# Substitutions in a nanobody designed against a helix-turn-helix regulator

Target, a helix-turn-helix transcriptional regulator from Thermoactinomycetaceae: MNNWGMAIHREMKLNVTRSEFYDPTLSTPAARIRNTRLSRNMTIKELAELSGLTCEAISNIETNKHTPKMPTFRALAKSLKVPISYLGCFEILPEQTLGQKIKKARLFHGYNREEFAKRVGVNVRTLRLWEQDKVKPTGGNKDTLNRYMNILKSSPKT

Starting binder, a 125-residue nanobody: DVQLVESGGGLVQPGGSLRLSCAASGRTFYNYIMGWFRQAPGKEREFVVAIDFFGKTADAVSLEGRFTISRDNAKNTVYLQINSLRPEDTAVYYCASVLFSPQVPLRSPSEWAYWGQGTLVTVSS

Co-folded model of the target and the binder:
């Protein structure tokens, strides 16, 4: 029961560099949506009216009974006036591989695969294979994807 | 994608106050943590203050609360209020933005994605 040694090691690794704006108790979409709604002094009914969702849909989302799809995430982010990447917890997604970066960038822009494939000019199957690291994008598709992945960029250009 | 333009710099007397503005263009201003850095002649760019999309702020401890950041999401604008100005506050002040992340070291300029061109603040001695 007392795993003090492992807990200390894990906490020390997590505390090496940590943003002052990150709250680890708000680590799910359900928790973030509920907390944001409450911080805006909104009832479920008020959020439903503003977002075009039903009160039941919002209640199921906030209690983790239903995971929102991208159009629902977009409606909630607009109504709550916070980034869609925050409500979806997309910041914690891995970005070590090209496919992971493509998926993460797509989600940060607020697109499902069908929507993003259309914007890039490829079919959904091609995009899925890229995101799974099974096929590498080439030619003009690589340049287009690099522009979208700039949303993940952290380095200054000058 | 995102462009940031600072304004409001100029020459001020010690003990005075100044308000800098940072106008953001692009579609996703409210998606970003916004912040201010400064660079004095011959020195490296240093962190001043940052603000998230809830209005929570983080500042450099050495600045003793003289620097206050605010944001107006309706105007896509970030402000820096500088009070009790000192000659050592003379610097080019830069607006910057970065996406929310659990492990963004706010004080490291290399972690910030978009930058303005800067506005000069000179405090006469």
């Amino acid at each position: 029961m007392n795993n003090w040694g492992m807990a200390i090691h894990r906490e020390m690794k997590l505390n090496v560099t940590r943003s002052e704006f990150y709250d680890p108790t708000l680590s799910t979409p359900a928790a973030r949506i509920r907390n944001t709604r409450l911080s805006r002094n909104m009832t479920i009914k008020e959020l439903a009216e503003l977002s075009g969702l039903t009160c039941e849909a919002i209640s199921n989302i906030e209690t983790n009974k239903h995971t929102p799809k991208m159009p629902t995430f977009r409606a909630l982010a607009k109504s709550l006036k916070v980034p869609i990447s925050y409500l979806g917890c997309f910041e914690i997604l891995p970005e070590q591989t090209l496919g992971q970066k493509i998926k993460k960038a797509r989600l940060f822009h607020g697109y499902n695969r069908e929507e993003f494939a259309k914007r890039v000019g490829v079919n959904v199957r091609t995009l899925r294979l890229w995101e799974q690291d099974k096929v590498k994008p080439t030619g003009g598709n690589k340049d287009t994807l690099n522009r979208y992945m700039n949303i993940l960029k952290s380095s200054p250009k000058t | 994608d995102v462009q940031l333009v600072e304004s409001g710099g100029g020459l001020v007397q010690p003990g005075g106050s100044l308000r800098l503005s940072c106008a953001a263009s692009g579609r996703t201003f409210y998606n970003y943590i916004m912040g201010w850095f400064r660079q004095a002649p011959g020195k490296e760019r240093e962190f001043v203050v940052a603000i998230d999309f809830f209005g929570k702020t983080a500042d450099a401890v050495s600045l003793e609360g003289r620097f206050t950041i605010s944001r107006d999401n309706a105007k896509n604008t970030v402000y820096l209020q500088i009070n009790s100005l000192r000659p050592e506050d003379t610097a080019v002040y830069y607006c910057a933005s970065v996406l929310f992340s659990p492990q963004v070291p706010l004080r490291s300029p290399s972690e910030w994605a978009y930058w303005g061109q800067g506005t000069l603040v000179t405090v006469s001695s």

At the site, the target's loop around Glu20, Phe21 and Tyr22 met all three binder CDRs. Target Thr36, Val82, Pro83 and Tyr86 formed a largely nonpolar patch for CDR1 and CDR2, while CDR3 also reached target Glu91, Phe108 and the tail around Ser154. Numbering is sequential along each chain, not an antibody scheme.

All structures and binding effects here were computed, and none was tested experimentally.

## 1. Positions 53 and 56

The first step changed binder phenylalanine 53 to lysine and lysine 56 to methionine. The ring had rested on target Pro83 and Tyr86, the original lysine on target Phe21.

The pair was predicted to hurt binding severely, and was dropped. No reliable pose emerged. Placing a charge on a nonpolar patch may have been costly, though either substitution could have contributed.

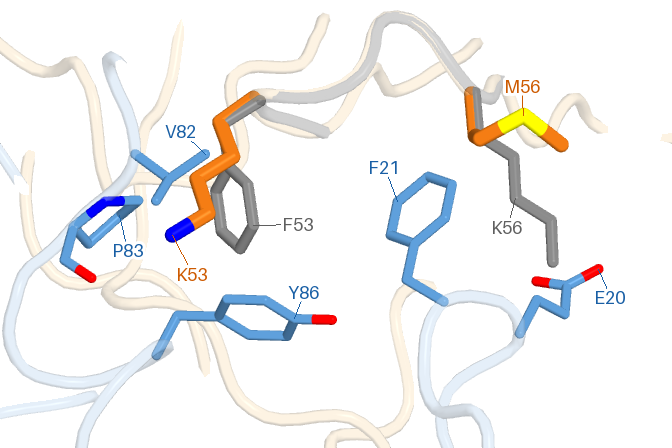
Lys53 and Met56, overlaid on the earlier pose near target Phe21, Pro83 and Tyr86, with old side chains gray, new ones orange and target residues blue. Dashes in these pictures mark polar contacts in a single prediction; the discussion ignores those that don't recur across predictions.

## 2. Positions 30 and 102

Binder tyrosine 30 went to proline and proline 102 to leucine. The tyrosine had touched target Val82; the proline had met target Tyr22 and Glu91 and hydrogen-bonded, backbone to backbone, with target Ser19.

The modelled hold was looser than the starting design's, so neither was kept. Leu102 preserved its predecessor's contacts, but Pro30 had no stable partner, and binder Phe100 left target Phe21 and Tyr22. Moving prolines may have reshaped the loops.

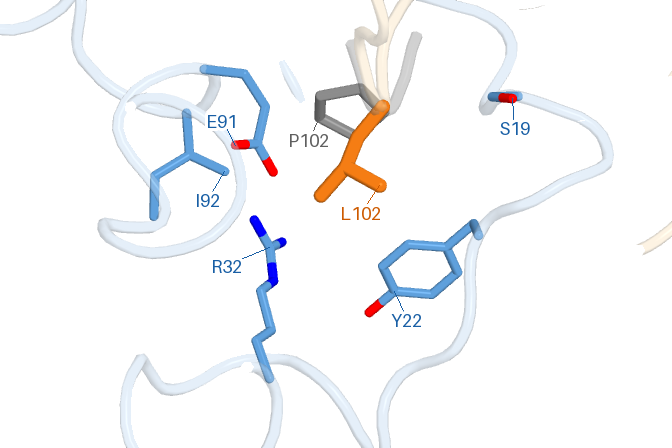
Proline 102 to leucine, beside target Ser19, Tyr22 and Glu91.

## 3. Positions 58 and 98

Binder alanine 58, against target Glu20 and Phe21, became valine. Valine 98, without a regular target partner, became isoleucine.

Predicted binding improved, making this the best design so far. Val58 met the same residues and Ile98 stayed out of contact. Binder Leu106 gained target Glu20, while binder Pro102 lost target Glu91. The larger side chains may have subtly adjusted packing, but the contacts offered no clear explanation.

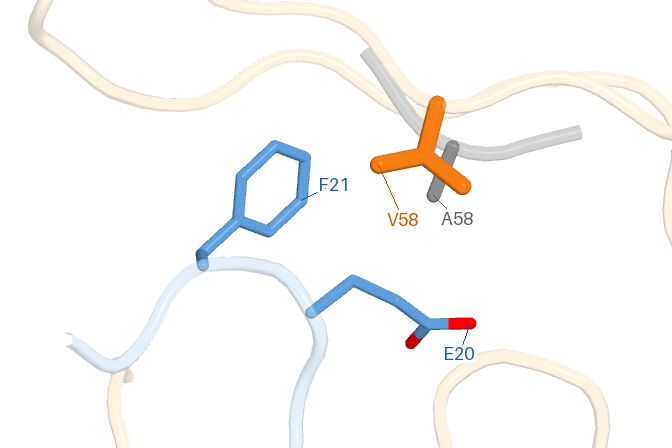
Alanine 58 to valine, beside target Glu20 and Phe21.

## 4. Positions 100, 102 and 103

This step changed binder phenylalanine 100 to leucine, proline 102 to lysine and glutamine 103 to glutamate. The ring had spanned target Phe21, Tyr22, Tyr86 and Glu91. The proline had engaged target Ser19 and Tyr22, and the glutamine had grazed target residues 16–18.

Computed binding fell sharply, and the variant was discarded. Leu100 retained only target Tyr22, Lys102 lost the backbone bond, and Glu103 met target Asn15 and Arg18. Removing the ring plausibly unseated CDR3.

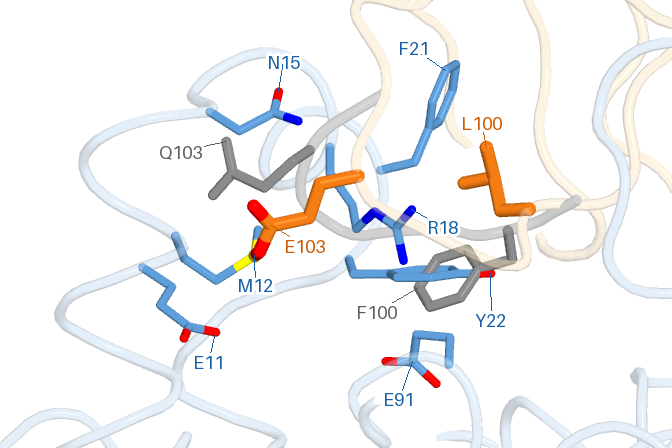
Leu100 and Glu103, with target Asn15, Arg18, Phe21, Tyr22 and Glu91.

## 5. Positions 58 and 104

Binder valine 58, on target Glu20 and Phe21, was returned to alanine. Valine 104, which brushed target Arg18 and Ser19, became serine.

Predicted affinity seemed to stay where it was, and the best design so far stood. Ala58 kept both partners, and Ser104 skimmed target Thr17 and Ser19. This cast doubt on Val58 alone explaining step 3.

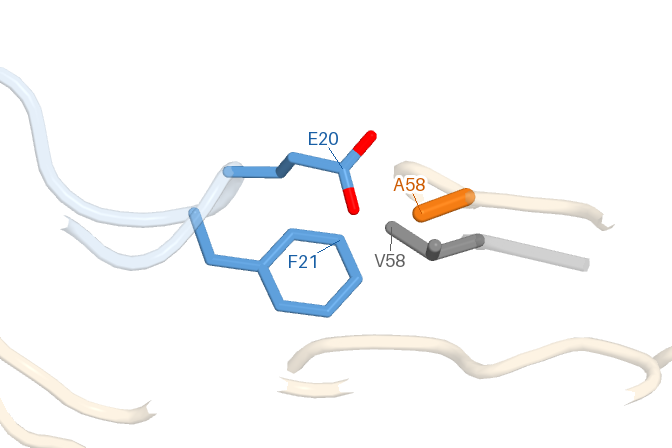
Valine 58 to alanine, beside target Glu20 and Phe21.

## 6. Positions 53, 57 and 100

Binder phenylalanine 53 went to leucine, threonine 57 to isoleucine and phenylalanine 100 to alanine. The first ring had covered target Val82, Pro83 and Tyr86, the second its aromatic cluster, and the threonine had grazed target Phe21.

Binding was probably far looser, by prediction, and the set was rejected. The binder had no dependable pose, perhaps because both rings flanking target Tyr86 were gone.

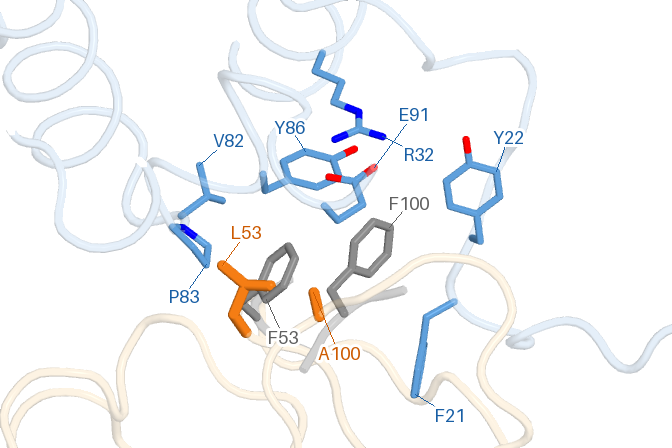
Leu53 and Ala100, overlaid on the earlier pose near target Phe21, Tyr22, Pro83 and Tyr86.

## 7. Positions 30, 101 and 107

Binder tyrosine 30 became methionine, serine 101 tyrosine and arginine 107 asparagine. The tyrosine had lain on target Val82 and Pro83, the serine had brushed target Ser19 and Tyr22, and the arginine had formed a salt bridge with target Glu20.

Together they neither helped nor hurt predicted binding, and were not adopted. Met30 preserved the nonpolar packing, Tyr101 hydrogen-bonded to target Glu95, and the salt bridge disappeared. Either the bridge mattered little or the new bond offset its loss.

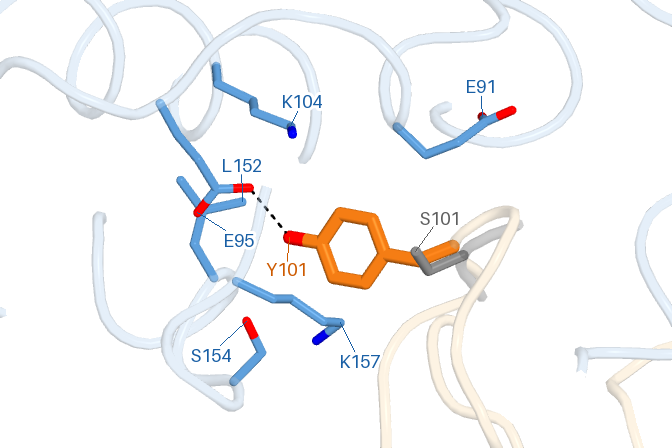
Serine 101 to tyrosine, near target Glu91 and Glu95.

## 8. Positions 31 and 102

Binder asparagine 31, lightly touching target Pro83, Ser85 and Ile151, became aspartate. Proline 102, on target Ser19 and Tyr22, became lysine.

The modelled hold was about as tight as that of the best design so far, which stayed. Asp31 remained peripheral, and Lys102 kept the Tyr22 contact and Ser19 bond. A backbone bond can survive side-chain changes, which may explain the tolerance.

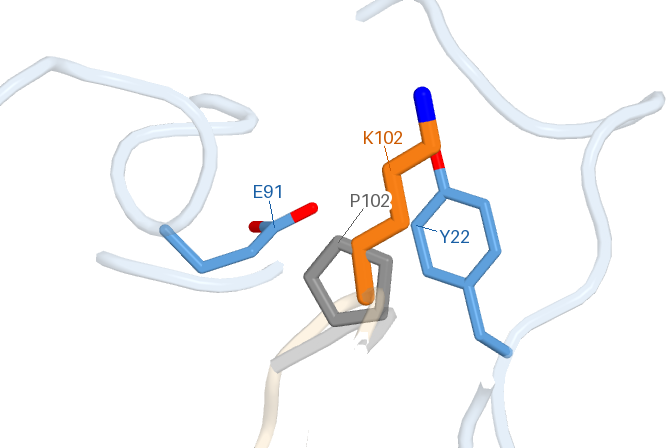
Proline 102 to lysine, near target Tyr22 and Glu91.

## 9. Positions 54 and 100

Binder phenylalanine 54, against target Thr36, Val82 and Tyr86, went to threonine. Phenylalanine 100, in the target's aromatic cluster, went to isoleucine.

Predicted binding worsened greatly, so both were abandoned. Thr54 made no lasting contact, and Ile100 retained only target Glu91. These shorter, branched side chains apparently could not cover the same surface.

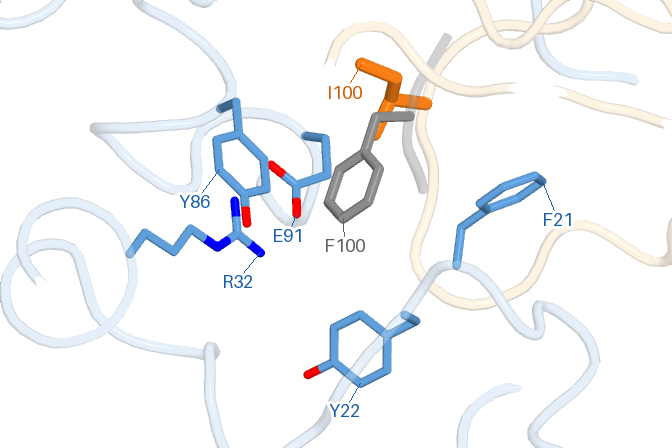
Phenylalanine 100 to isoleucine, among target Phe21, Tyr22, Tyr86 and Glu91.

## 10. Positions 33, 99, 103 and 111

Binder isoleucine 33 became valine, leucine 99 proline, glutamine 103 arginine and glutamate 111 serine. The isoleucine had touched target Phe21 and the leucine target Phe108 and Leu152. The glutamine had grazed target residues 16–18, the glutamate target Ser154.

Computed binding dropped steeply, and none was retained. Val33 still met target Phe21, Arg103 reached target Val16, and Ser111 had no partner. Pro99 traded its hydrophobic partners for target Ser154, making it a likely but unproven culprit.

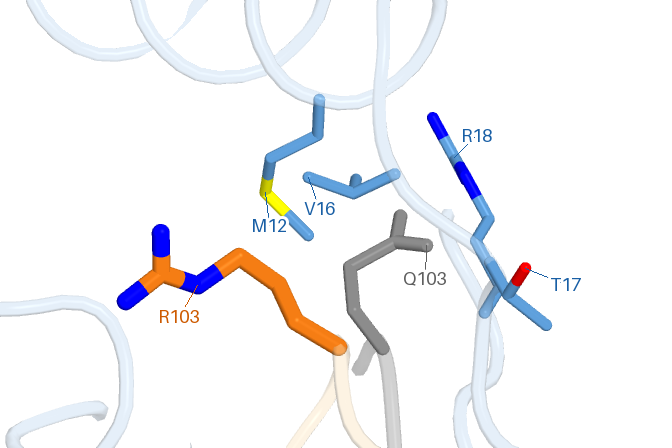
Glutamine 103 to arginine, near target Val16, Thr17 and Arg18.

## 11. Positions 32, 51, 53 and 107

Binder tyrosine 32 went to alanine, isoleucine 51 to leucine, phenylalanine 53 to tryptophan and arginine 107 to glutamate. The tyrosine had skimmed target Asn150 and Ile151, the isoleucine target Phe21. The phenylalanine had covered the target's Pro83 patch, and the arginine had paired with target Glu20.

Predicted affinity appeared much lower, and the variant was set aside. No credible pose was found. Tryptophan may have crowded the patch, or Glu107 may have repelled target Glu20.

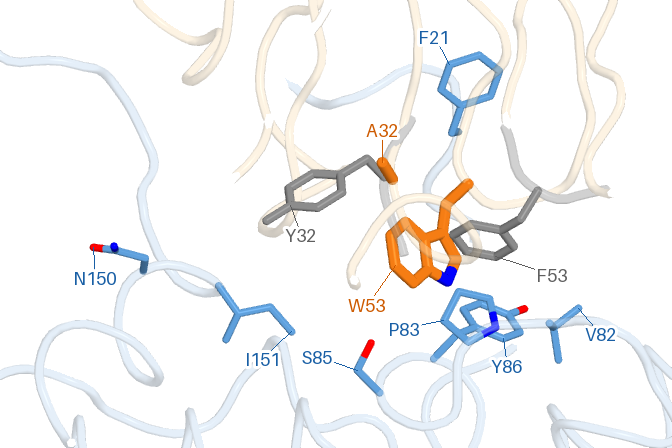
Trp53 and Ala32, overlaid on the earlier pose near target Pro83, Tyr86, Asn150 and Ile151.

## 12. Positions 52 and 100

Binder aspartate 52 became glutamate and phenylalanine 100 became valine. Both had contacted target Phe21, with the ring also reaching target Tyr22, Tyr86 and Glu91.

The prediction pointed to far looser binding, and the pair was dropped. The pose became uncertain. Valine was probably too small to replace the ring, although the longer acid may also have interfered.

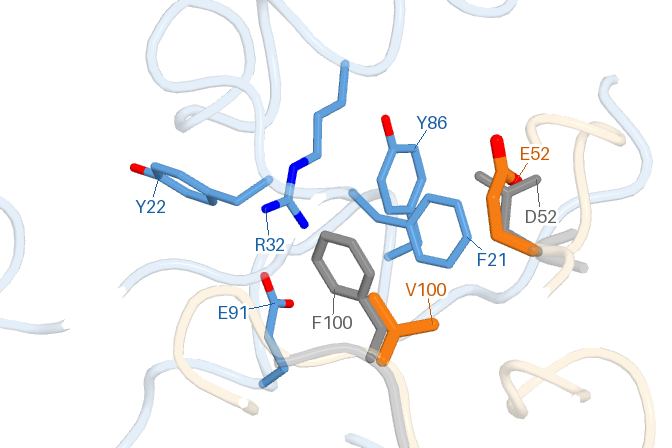
Val100 and Glu52, with target Phe21, Tyr22 and Tyr86.

## 13. Positions 32, 101, 111 and 114

Binder tyrosine 32 and serine 101 each went to aspartate, glutamate 111 to glutamine and tyrosine 114 to serine. The first three had made only glancing contacts. Tyr114 had leaned on target Lys153 and hydrogen-bonded to the backbone of target Asn150.

The combination hurt predicted binding and was not kept. Asp32, Gln111 and Ser114 had no stable contacts, while Asp101 brushed target Ser19 and Glu91. Lost contact with the target's tail and repulsion from Glu91 were both plausible causes.

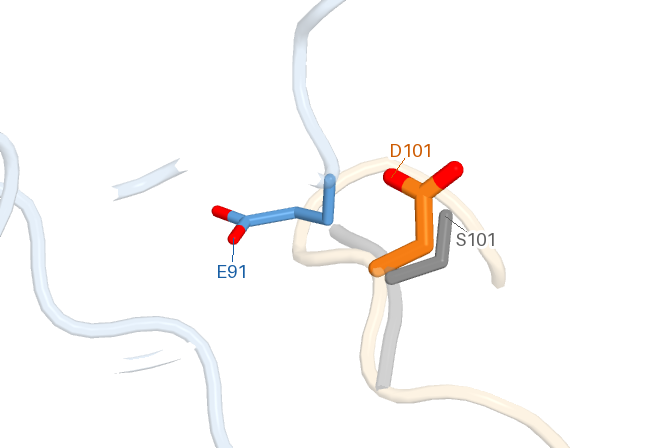
Serine 101 to aspartate, near target Glu91.

## 14. Positions 31, 54, 102 and 103

Binder asparagine 31 to aspartate and proline 102 to lysine returned from step 8, joined by phenylalanine 54 to leucine and glutamine 103 to glutamate. The ring had touched target Thr36, Val82 and Tyr86, and the proline target Ser19 and Tyr22; the others were peripheral.

The modelled hold tightened, giving a new best design so far. Leu54 kept target Thr36 and Tyr86, Lys102 preserved its predecessor's contacts, and binder Arg27 gained target Ile151. Since step 8 was neutral, Leu54 or Glu103 probably contributed. Leucine evidently could reach a surface that threonine had missed, and Glu103 lay near the oppositely charged target Arg18.

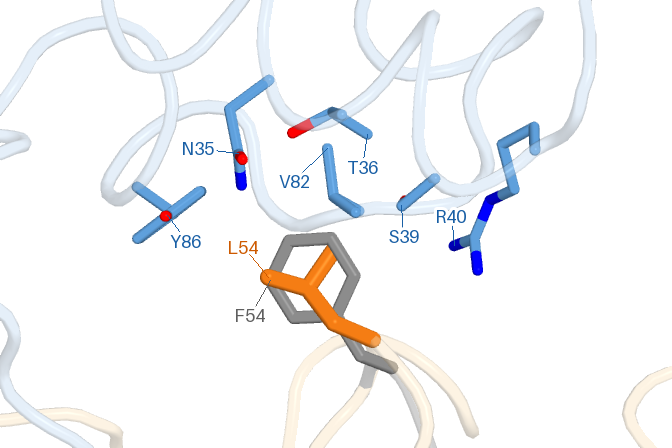
Phenylalanine 54 to leucine, near target Thr36, Val82 and Tyr86.

## 15. Positions 100 and 111

Binder phenylalanine 100, still in the target's aromatic cluster, became leucine. Glutamate 111, just brushing target Ser155, became serine.

Predicted binding worsened greatly, and neither was carried forward. Leu100 retained target Phe21, Tyr86 and Glu91 but lost Tyr22, and binder Leu99 left target Leu152. With Ser111 out of contact, the missing ring was the likelier cause: hydrophobicity alone seemed insufficient.

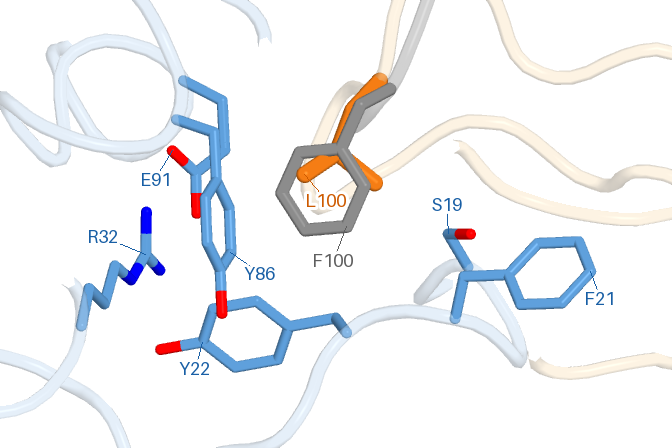
Phenylalanine 100 to leucine, among target Phe21, Tyr22, Tyr86 and Glu91.

## 16. Positions 99, 105 and 111

Binder leucine 99 went to phenylalanine, proline 105 to glutamate and glutamate 111 to serine. The leucine had rested on target Phe108 and Leu152, the proline had lacked a partner, and the glutamate had grazed target Ser155.

Computed binding rose, and this became the best design so far. Phe99 met target Phe108, Ile151 and Ser154, forming a backbone hydrogen bond with the last. Binder Ile98 and Val104 gained target Pro156, while Glu105 and Ser111 stayed at the margins. The larger ring may have secured the target's tail, though it was not tested alone. Ser111's presence here also strengthened the case against Leu100 in step 15.

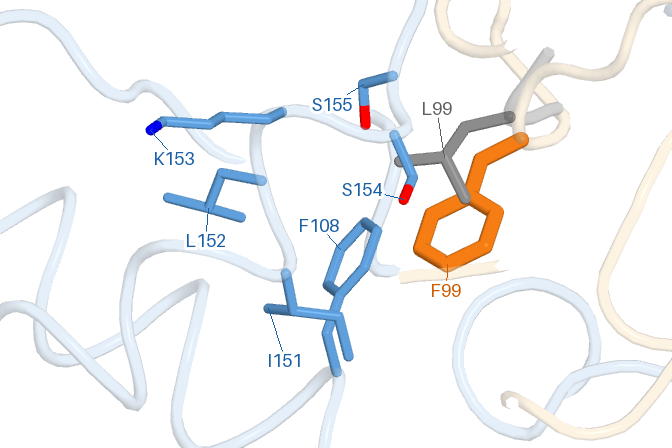
Leucine 99 to phenylalanine, near target Phe108, Ile151 and Ser154.

## 17. Positions 33, 53 and 111

Binder isoleucine 33 became threonine, phenylalanine 53 tyrosine and serine 111 proline. The isoleucine had touched target Phe21, and the serine had skimmed target Pro156 and Lys157. The phenylalanine had covered the target's Pro83 patch, its backbone hydrogen-bonding to target Arg40.

Predicted affinity seemed far lower, and the variant was rejected. No trustworthy pose remained. New hydroxyls may have suited the nonpolar surfaces poorly, or proline may have strained CDR3.

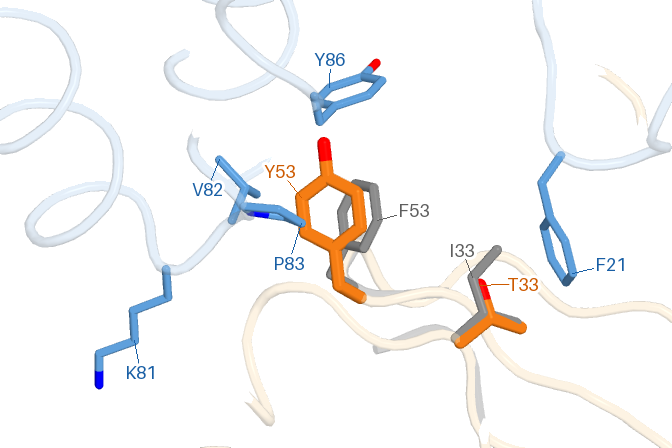
Tyr53 and Thr33, overlaid on the earlier pose near target Phe21, Val82, Pro83 and Tyr86.

## The final design and the target's preferences

The best overall design came from step 16: DVQLVESGGGLVQPGGSLRLSCAASGRTFYDYIMGWFRQAPGKEREFVVAIDFLGKTVDAVSLEGRFTISRDNAKNTVYLQINSLRPEDTAVYYCASIFFSKEVELRSPSSWAYWGQGTLVTVSS

It carried Val58 and Ile98 from step 3; Asp31, Leu54, Lys102 and Glu103 from step 14; and Phe99, Glu105 and Ser111 from step 16. Its predicted binding was far better than the starting design's, with a confidently modelled interface.

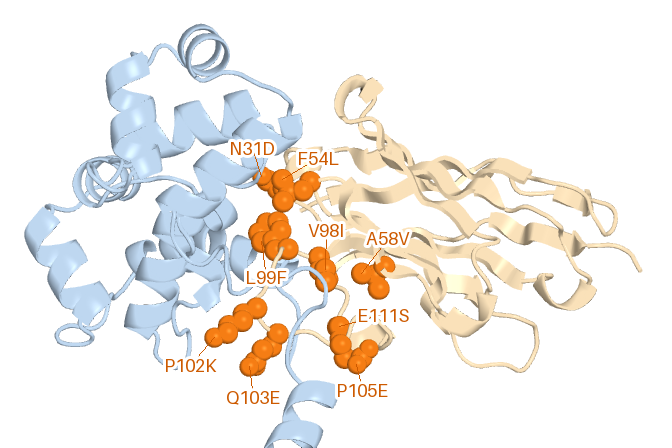
The final complex, with the target pale blue, the binder pale orange and side chains differing from the start as orange spheres.

The predictions favored phenylalanine at binder position 100, among target Phe21, Tyr22 and Tyr86, and at 53, over target Val82, Pro83 and Tyr86. Every variant replacing either fared far worse, although each carried other substitutions too. They also favored sizeable hydrophobic side chains at binder 99, facing target Phe108, and at 54, facing target Thr36 and Tyr86; the best combination used phenylalanine and leucine, respectively.

Target Phe21 remained surrounded by binder Ile33, Ala50, Asp52, Lys56, Val58 and Leu106. Binder position 102 accepted proline or lysine, bonding to target Ser19 through its backbone, and 31 and 111 tolerated polar changes. On this computed evidence, the things to avoid were aliphatic side chains at binder 100, replacing binder Phe53 even with another aromatic, and, more tentatively, proline at 30 or 99, small polar residues at 54 or 114, and acids facing target Glu20 or Glu91.